# Nanobody variants against an XRE-family helix-turn-helix domain

The site posed a mixed chemical problem: a binder had to cover hydrophobic helical side chains while accommodating charged residues and the polar backbone of neighbouring loops. The target was the XRE-family HTH domain of a DNA-binding transcriptional regulator from Tissierellia.

Target sequence: MEKIKLGQTIKKYRIKKGITIRELSQTTSISTGFIGDIEANRSRPSYENLVKLVQALDIPIEDIFTTNK

Starting nanobody: QWQLVESGGGLVQAGGSLRLSCTASGFTSSMPVAGWYRQTAGNEREWVAFILFETLRSYADSVKGRFTISRDNAKNTVYLQMNSLKPEDTAVYYCAALILSTELLSWGQGTPVTVSS

Computed backbone of the complex, before any changes:
């Protein structure tokens, strides 16, 4: 078993897309505080919120399964 | 303890089909985030197909149009339907699943697939 770092992947693609947490919040309807917590690995999104984030940031699904060591 | 068990591998002639299954034992939830990897001797594992919830599916370019990933929540099972098989599809196929609550990625022992010409 390996632990993934979902928040780091989400942050990476948000930065790559050039948008702020506030802009991502507006697109996904996820609060700015919760997005911050997700990106810092303090909280985990629901499956529904994960779908919203993947779609808003154009994250390749295979990158969600990737461990960044 | 949760475990992933792959099955359905075997020997098949080129152009044939196989259906791989991956069942989560010792766990009652569906596998909403799951996928398949494969590995040939001397190479790293490569991803093949992923499914995220009921909404998103993704496939490696080498299998797109030939392989289909699906899920049966009632059986806690993820499938990989492999059609139009080629000798280069010969590999050990591994199921993988992500549990969001723990952020742990698990995979099974693998099921070998051999495609003969």

All structures and outcomes described here were predicted by a model, and none was measured. Numbering is sequential along each chain and follows no antibody scheme. Mutations were made in the binder, each time on the current lead, initially the starting nanobody, and were judged against that lead.

## CDR3 along the loops and CDR2 on the helices

S101Q with S106T was predicted to be tolerated, without gain, and was not retained. Binder Gln101 grazed target Arg44, as serine had, and also Tyr47. Thr106 sat more closely against target Met1 than serine had.

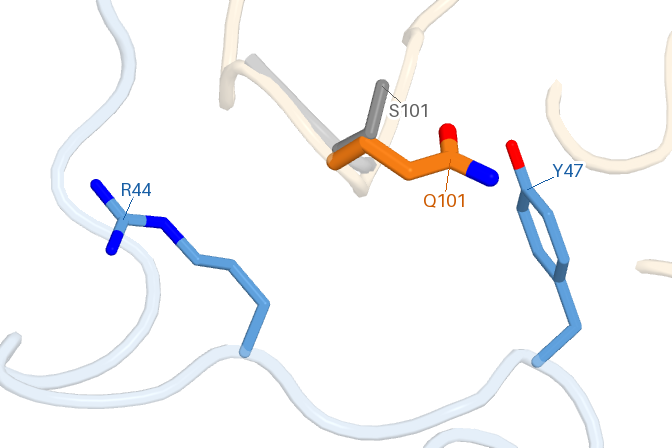
S101Q near target Arg44 and Tyr47, with the old side chain gray, the new one orange and target residues blue. In every panel, a dashed line is a polar contact in that particular model; the text goes by what most predictions agree on, which may be fewer bonds.

L56I left predicted affinity about the same, and the current lead stood. Both isomers lay against target Val54, Gln55 and Ile61, suggesting that this patch accepted either branching pattern.

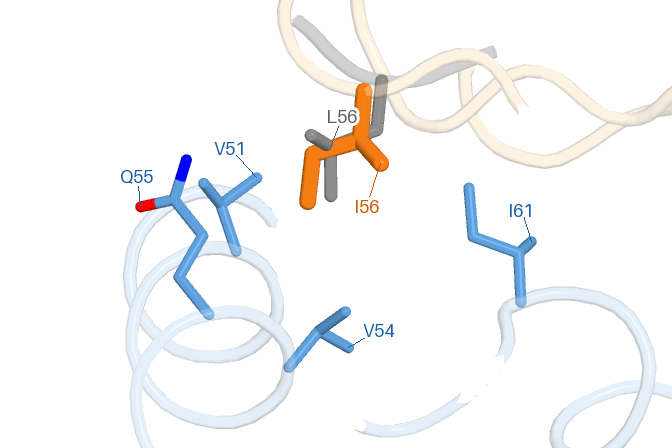
L56I beside target Val54, Gln55 and Ile61.

The design carrying L52I and E103Q matched the current lead in silico and was set aside. Binder residue 52 kept target Val51 but exchanged Leu50 and Val54 for Ile61. Gln103 lost target Lys3, hydrogen-bonded to the Leu6 backbone and preserved the main-chain bond with Ile4, which requires no particular side chain.

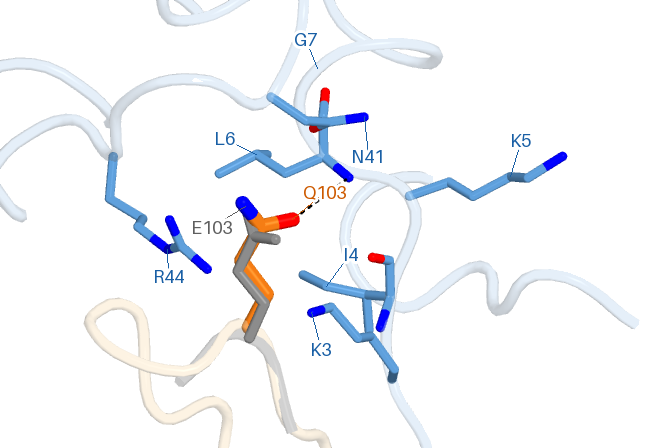
E103Q among target Lys3, Ile4, Leu6 and Arg44.

F50K with E103D was expected to give a weaker binder. Binder Phe50 had covered target Ile61, Glu62 and Phe65, while Glu103 had met Lys3, Ile4 and Arg44. The mutant could not be placed reliably. Burying a lysine charge was a plausible cause, although the mutations were not separated.

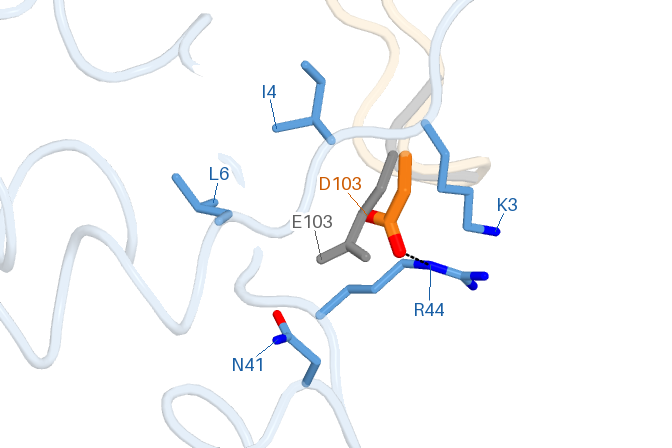
E103D with target Lys3, Ile4 and Arg44.

Combining F50L and L100F made binding about equally likely, by the model, and neither was kept. Binder Leu50 retained target Ile61, Glu62 and Phe65, so an aromatic ring appeared dispensable. Phe100 kept target Leu50 but traded Tyr47 for packing and a backbone hydrogen bond with Arg44.

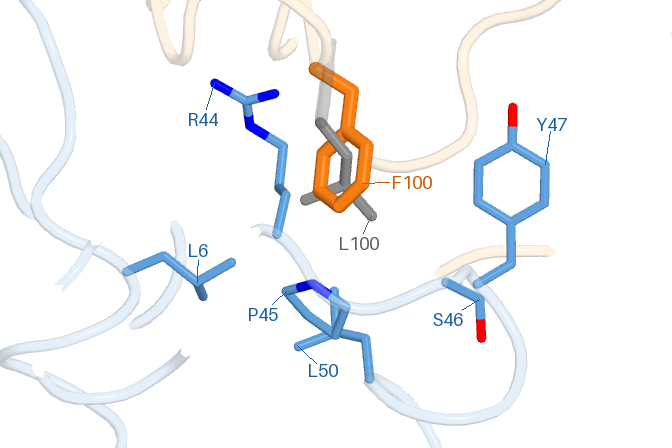
L100F near target Arg44, Tyr47 and Leu50.

F53S with L56I outperformed the current lead in silico, and both were carried forward. Binder Phe53 had rested on target Tyr47; serine only brushed it, while binder Leu52 gained packing and a backbone hydrogen bond there. Ile56 kept target Gln55 and Ile61 but lost Val54. Since L56I alone had been neutral, F53S probably drove the gain, perhaps by letting the tyrosine approach the CDR2 backbone.

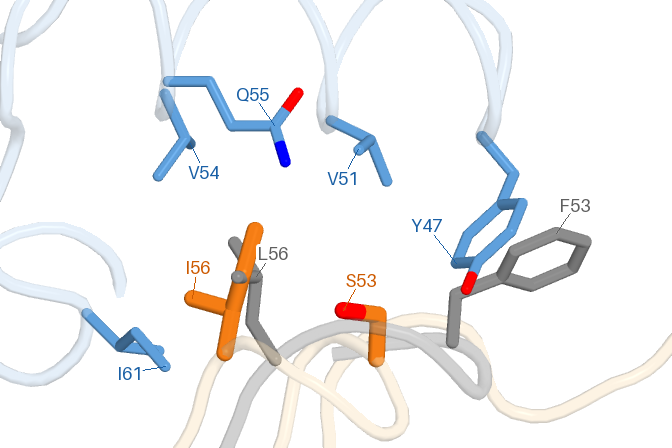
L56I and F53S with target Tyr47, Val54, Gln55 and Ile61.

## The hydrophobic face and the N-terminal segment

A96F with L100E was predicted to be severely damaging. Binder Ala96 had lain just within reach of target Phe65, and Leu100 against Tyr47 and Leu50; the mutant gave no dependable binding geometry. Crowding by phenylalanine, burial of a carboxylate, or both could have been responsible.

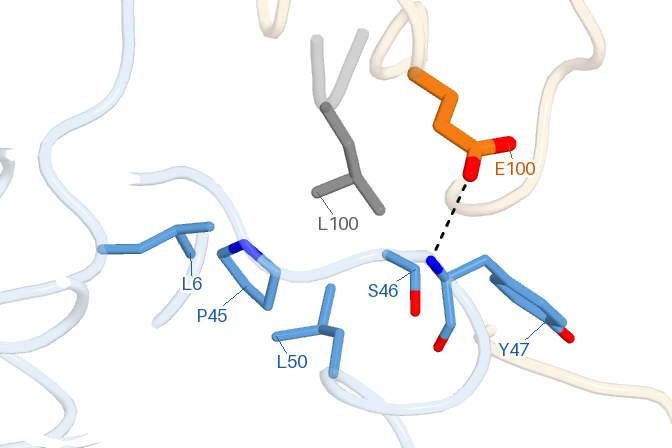
L100E beside target Tyr47 and Leu50.

Predicted affinity was essentially unchanged by L104S, which was not adopted. Packing shifted from target Lys3 to Met1, suggesting that this binder position did not need a large hydrophobic group.

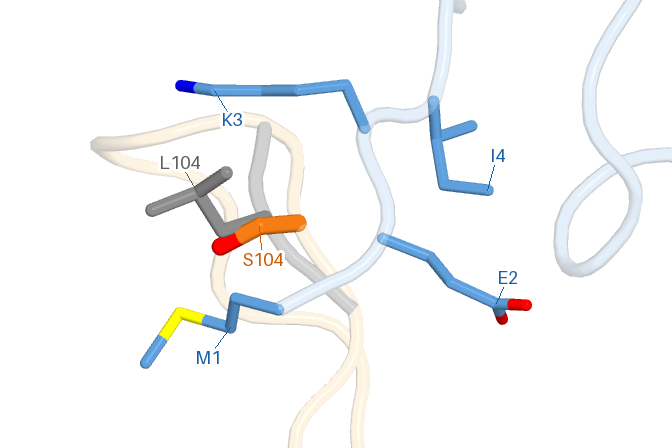
L104S along target Met1, Glu2 and Lys3.

E103L performed on a par with the current lead in silico and did not replace it. Leucine exchanged target Lys3 for Leu6 but kept Arg44 and the main-chain bond to Ile4. That backbone pairing seemed to matter more than the charge.

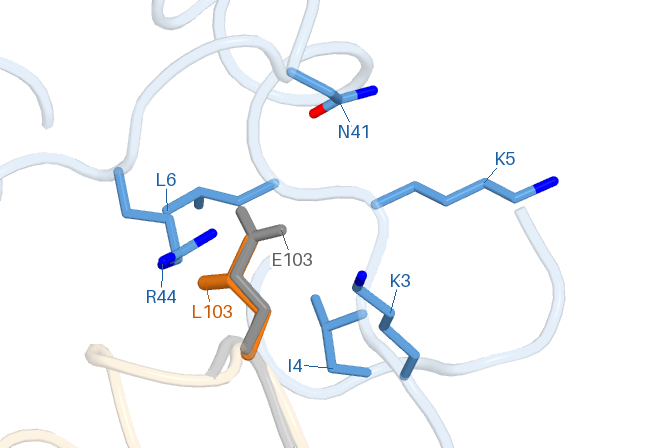
E103L among target Ile4, Leu6 and Arg44.

With L52F, the nanobody was less likely to bind, by the model. Phenylalanine kept the backbone hydrogen bond to target Tyr47 but lost packing against it, reaching Leu50 instead. Binder Pro32 also lost that tyrosine, and Leu105 lost packing with target Glu2 and Ile4, so the larger ring may have shifted the wider interface.

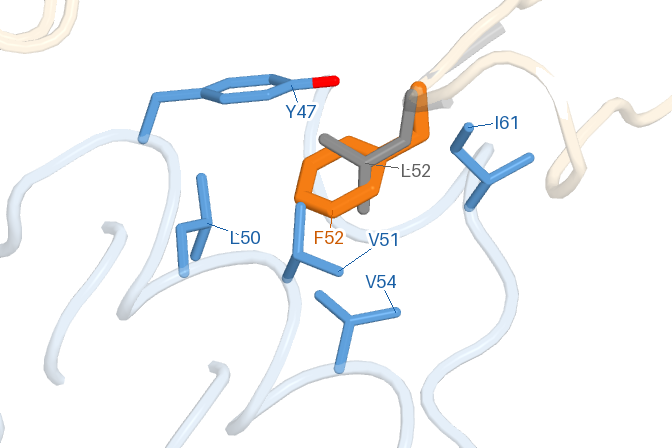
L52F with target Tyr47, Leu50, Val51 and Val54.

L98F with E103D was predicted to be tolerated, leaving the current lead in place. Binder Phe98 added target Phe65 to its Ile4 and Leu6 contacts, and Asp103 formed a salt bridge with target Arg44, without net benefit. Tolerance of aspartate here pointed to lysine as the likelier problem in the F50K design.

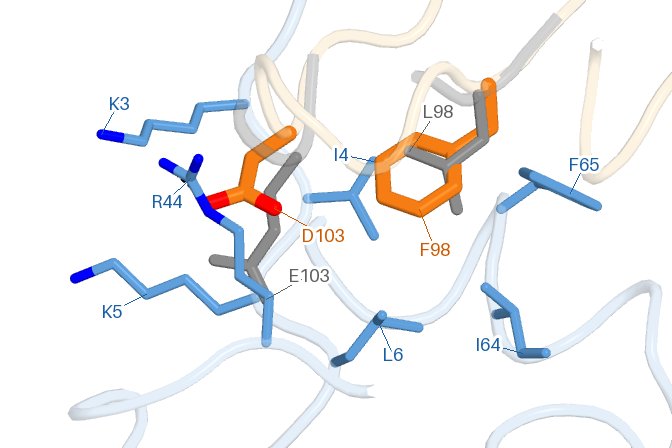
E103D and L98F near target Ile4, Leu6, Arg44 and Phe65.

## The rim and the flanks of CDR2

I51Y was expected to bind about as well as the current lead and was not kept. Isoleucine had only skimmed target Ile61, and tyrosine found no consistent partner, as might be expected at a peripheral position.

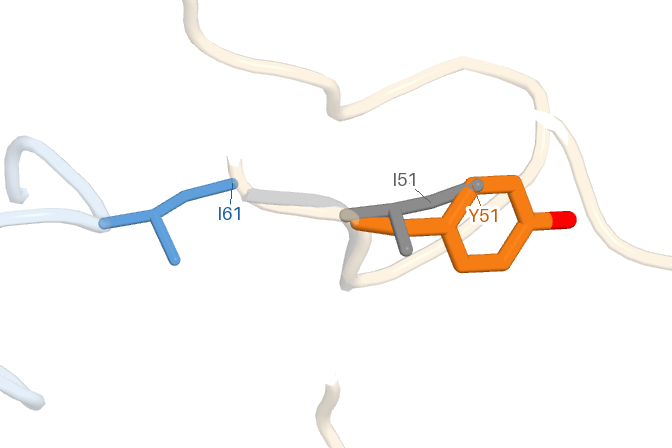
I51Y shown with target Ile61.

S106D made no appreciable difference to predicted affinity and was set aside. Aspartate drew closer to target Met1 than serine had, but, as with threonine, the contact apparently added little.

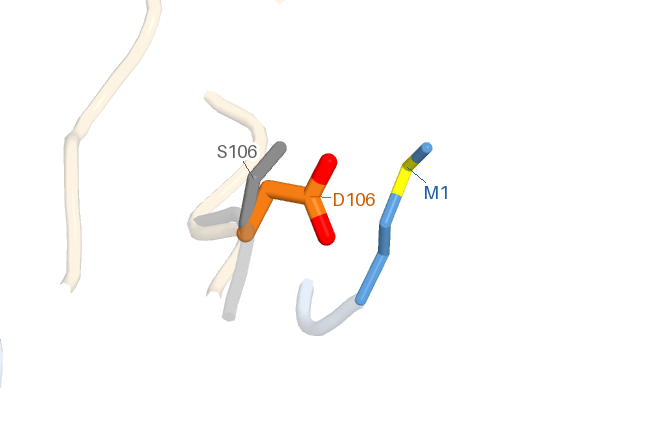
S106D beside target Met1.

The L104F design was neither more nor less likely to bind, by the model, so leucine remained. The ring spread from target Lys3 onto Met1 and Glu2, while binder Leu105 lost its packing against that glutamate. Broader coverage here brought no evident reward.

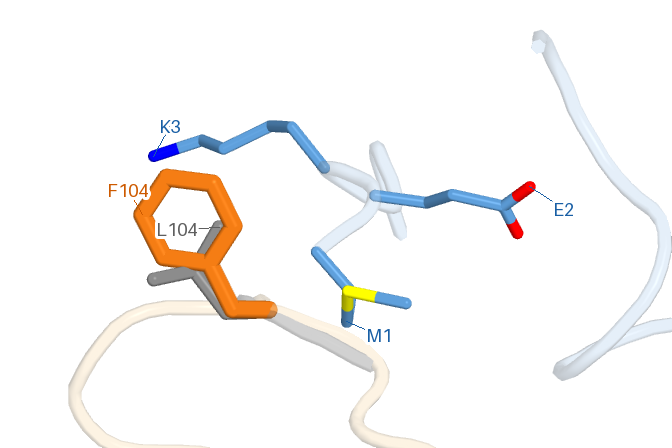
L104F along target Met1, Glu2 and Lys3.

Together, L52Y and S53I underperformed in silico. Binder residue 52 lost target Val54 and both its packing and hydrogen bond with Tyr47, while gaining Ile64. Ile53 met target Glu48 and Val51, whereas serine had grazed Tyr47. Added bulk at either position could have explained the decline, consistent with the L52F and F53S designs.

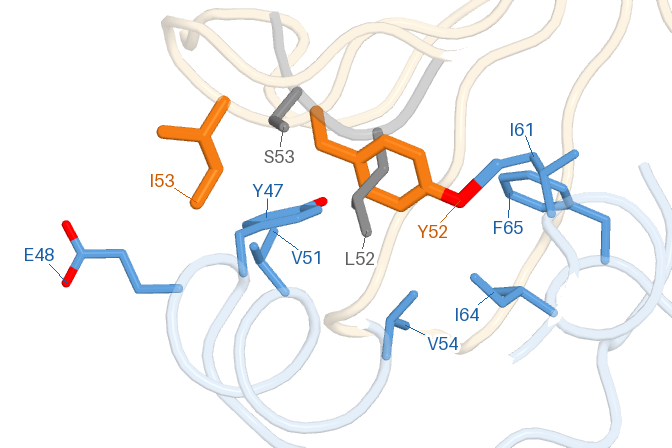
L52Y and S53I with target Tyr47, Glu48, Val51 and Ile64.

For T55L with T102M, predicted affinity was lower. Binder residue 55 lost its marginal contact with target Gln55, and Met102 preserved the backbone hydrogen bond to target Lys3. Elsewhere, binder Leu105 lost packing with target Glu2 and Ile4, while Glu103 gained a salt bridge to target Arg44. These mixed changes gave no clear explanation.

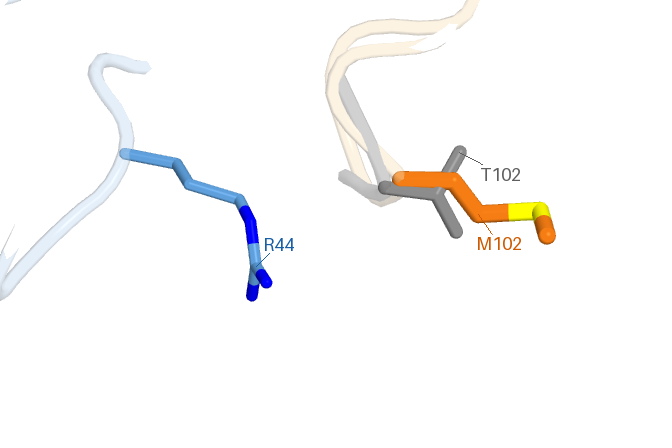
T102M near target Arg44.

## The surroundings of target Phe65, Lys3 and Tyr47

F50M was predicted to be advantageous and entered the current lead. Methionine touched the same target residues as phenylalanine, Ile61, Glu62 and Phe65, and binder Trp107 gained a hydrogen bond to target Glu2. Because leucine had offered no gain in an earlier pair, a flexible, unbranched chain may have mattered more than removal of the ring.

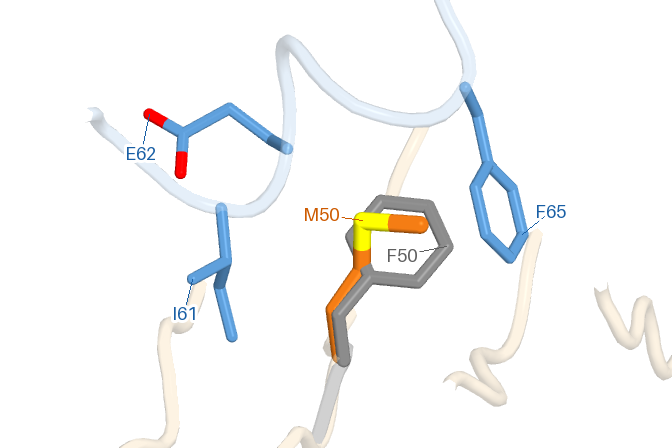
F50M against target Ile61, Glu62 and Phe65.

The design with T102V and L104H was expected to be a weaker binder. Binder Val102 lost the backbone hydrogen bond to target Lys3 and only grazed Arg44, while His104 added target Glu2 to Met1 and Lys3. Position 104 had tolerated other changes, and both designs replacing Thr102 had declined, which implicated T102V without isolating it.

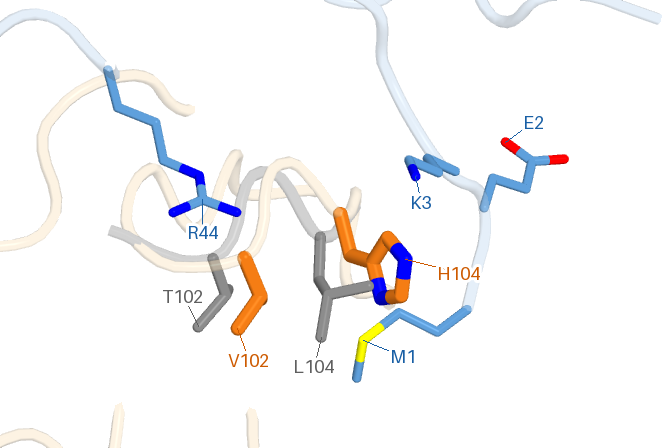
L104H and T102V with target Met1, Glu2, Lys3 and Arg44.

P32D made the nanobody far more likely to bind, by the model, and was retained. Like proline, aspartate lay against target Tyr47. Elsewhere, binder Glu103 gained a salt bridge with target Lys5, Ile56 reached target Val54, and Leu98 lost target Leu6. Releasing proline's backbone constraint or adding negative charge may have helped, but the local contacts did not explain so large an effect.

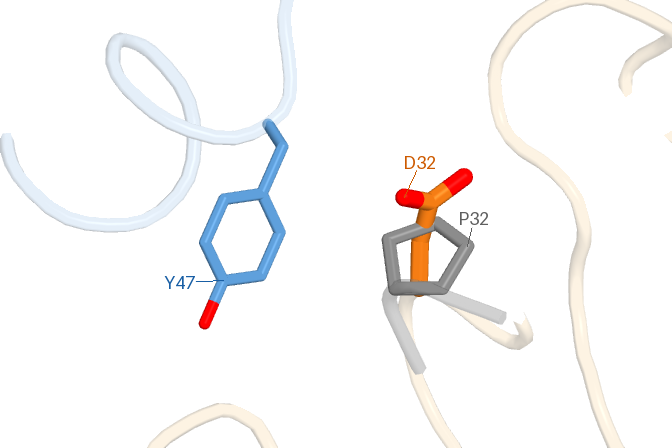
P32D beside target Tyr47.

## The whole interface

The best design carried P32D, F50M, F53S and L56I, and its predicted affinity was far higher than that of the starting nanobody. Its interface was modelled with confidence.

Final sequence: QWQLVESGGGLVQAGGSLRLSCTASGFTSSMDVAGWYRQTAGNEREWVAMILSETIRSYADSVKGRFTISRDNAKNTVYLQMNSLKPEDTAVYYCAALILSTELLSWGQGTPVTVSS

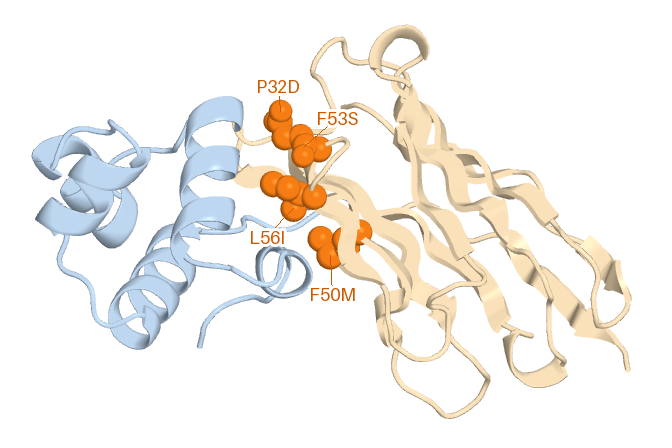
The final complex, with the target pale blue, the binder pale orange and side chains differing from the start as orange spheres.

The predictions favored aliphatic side chains over the target's helices: binder Met50 on target Ile61 and Phe65, Leu52 on target Tyr47, Val51 and Val54, and leucine or isoleucine at position 56. Binder positions 98 and 100 accepted leucine or phenylalanine. Around target Tyr47, the preferred binder offered Asp32, a small Ser53 and a backbone hydrogen bond from Leu52.

Along the target's N-terminal segment, the predictions favored main-chain pairing of binder residues 103 and 105 with target Ile4 and Glu2, and probably keeping binder Thr102. Side chains at binder positions 103, 104 and 106 were comparatively free to vary. The model disfavored aromatic bulk at 52 and, on the less certain evidence of paired mutations, large side chains at 53 or 96, leucine at 55, and charge at the hydrophobic positions 50 and 100.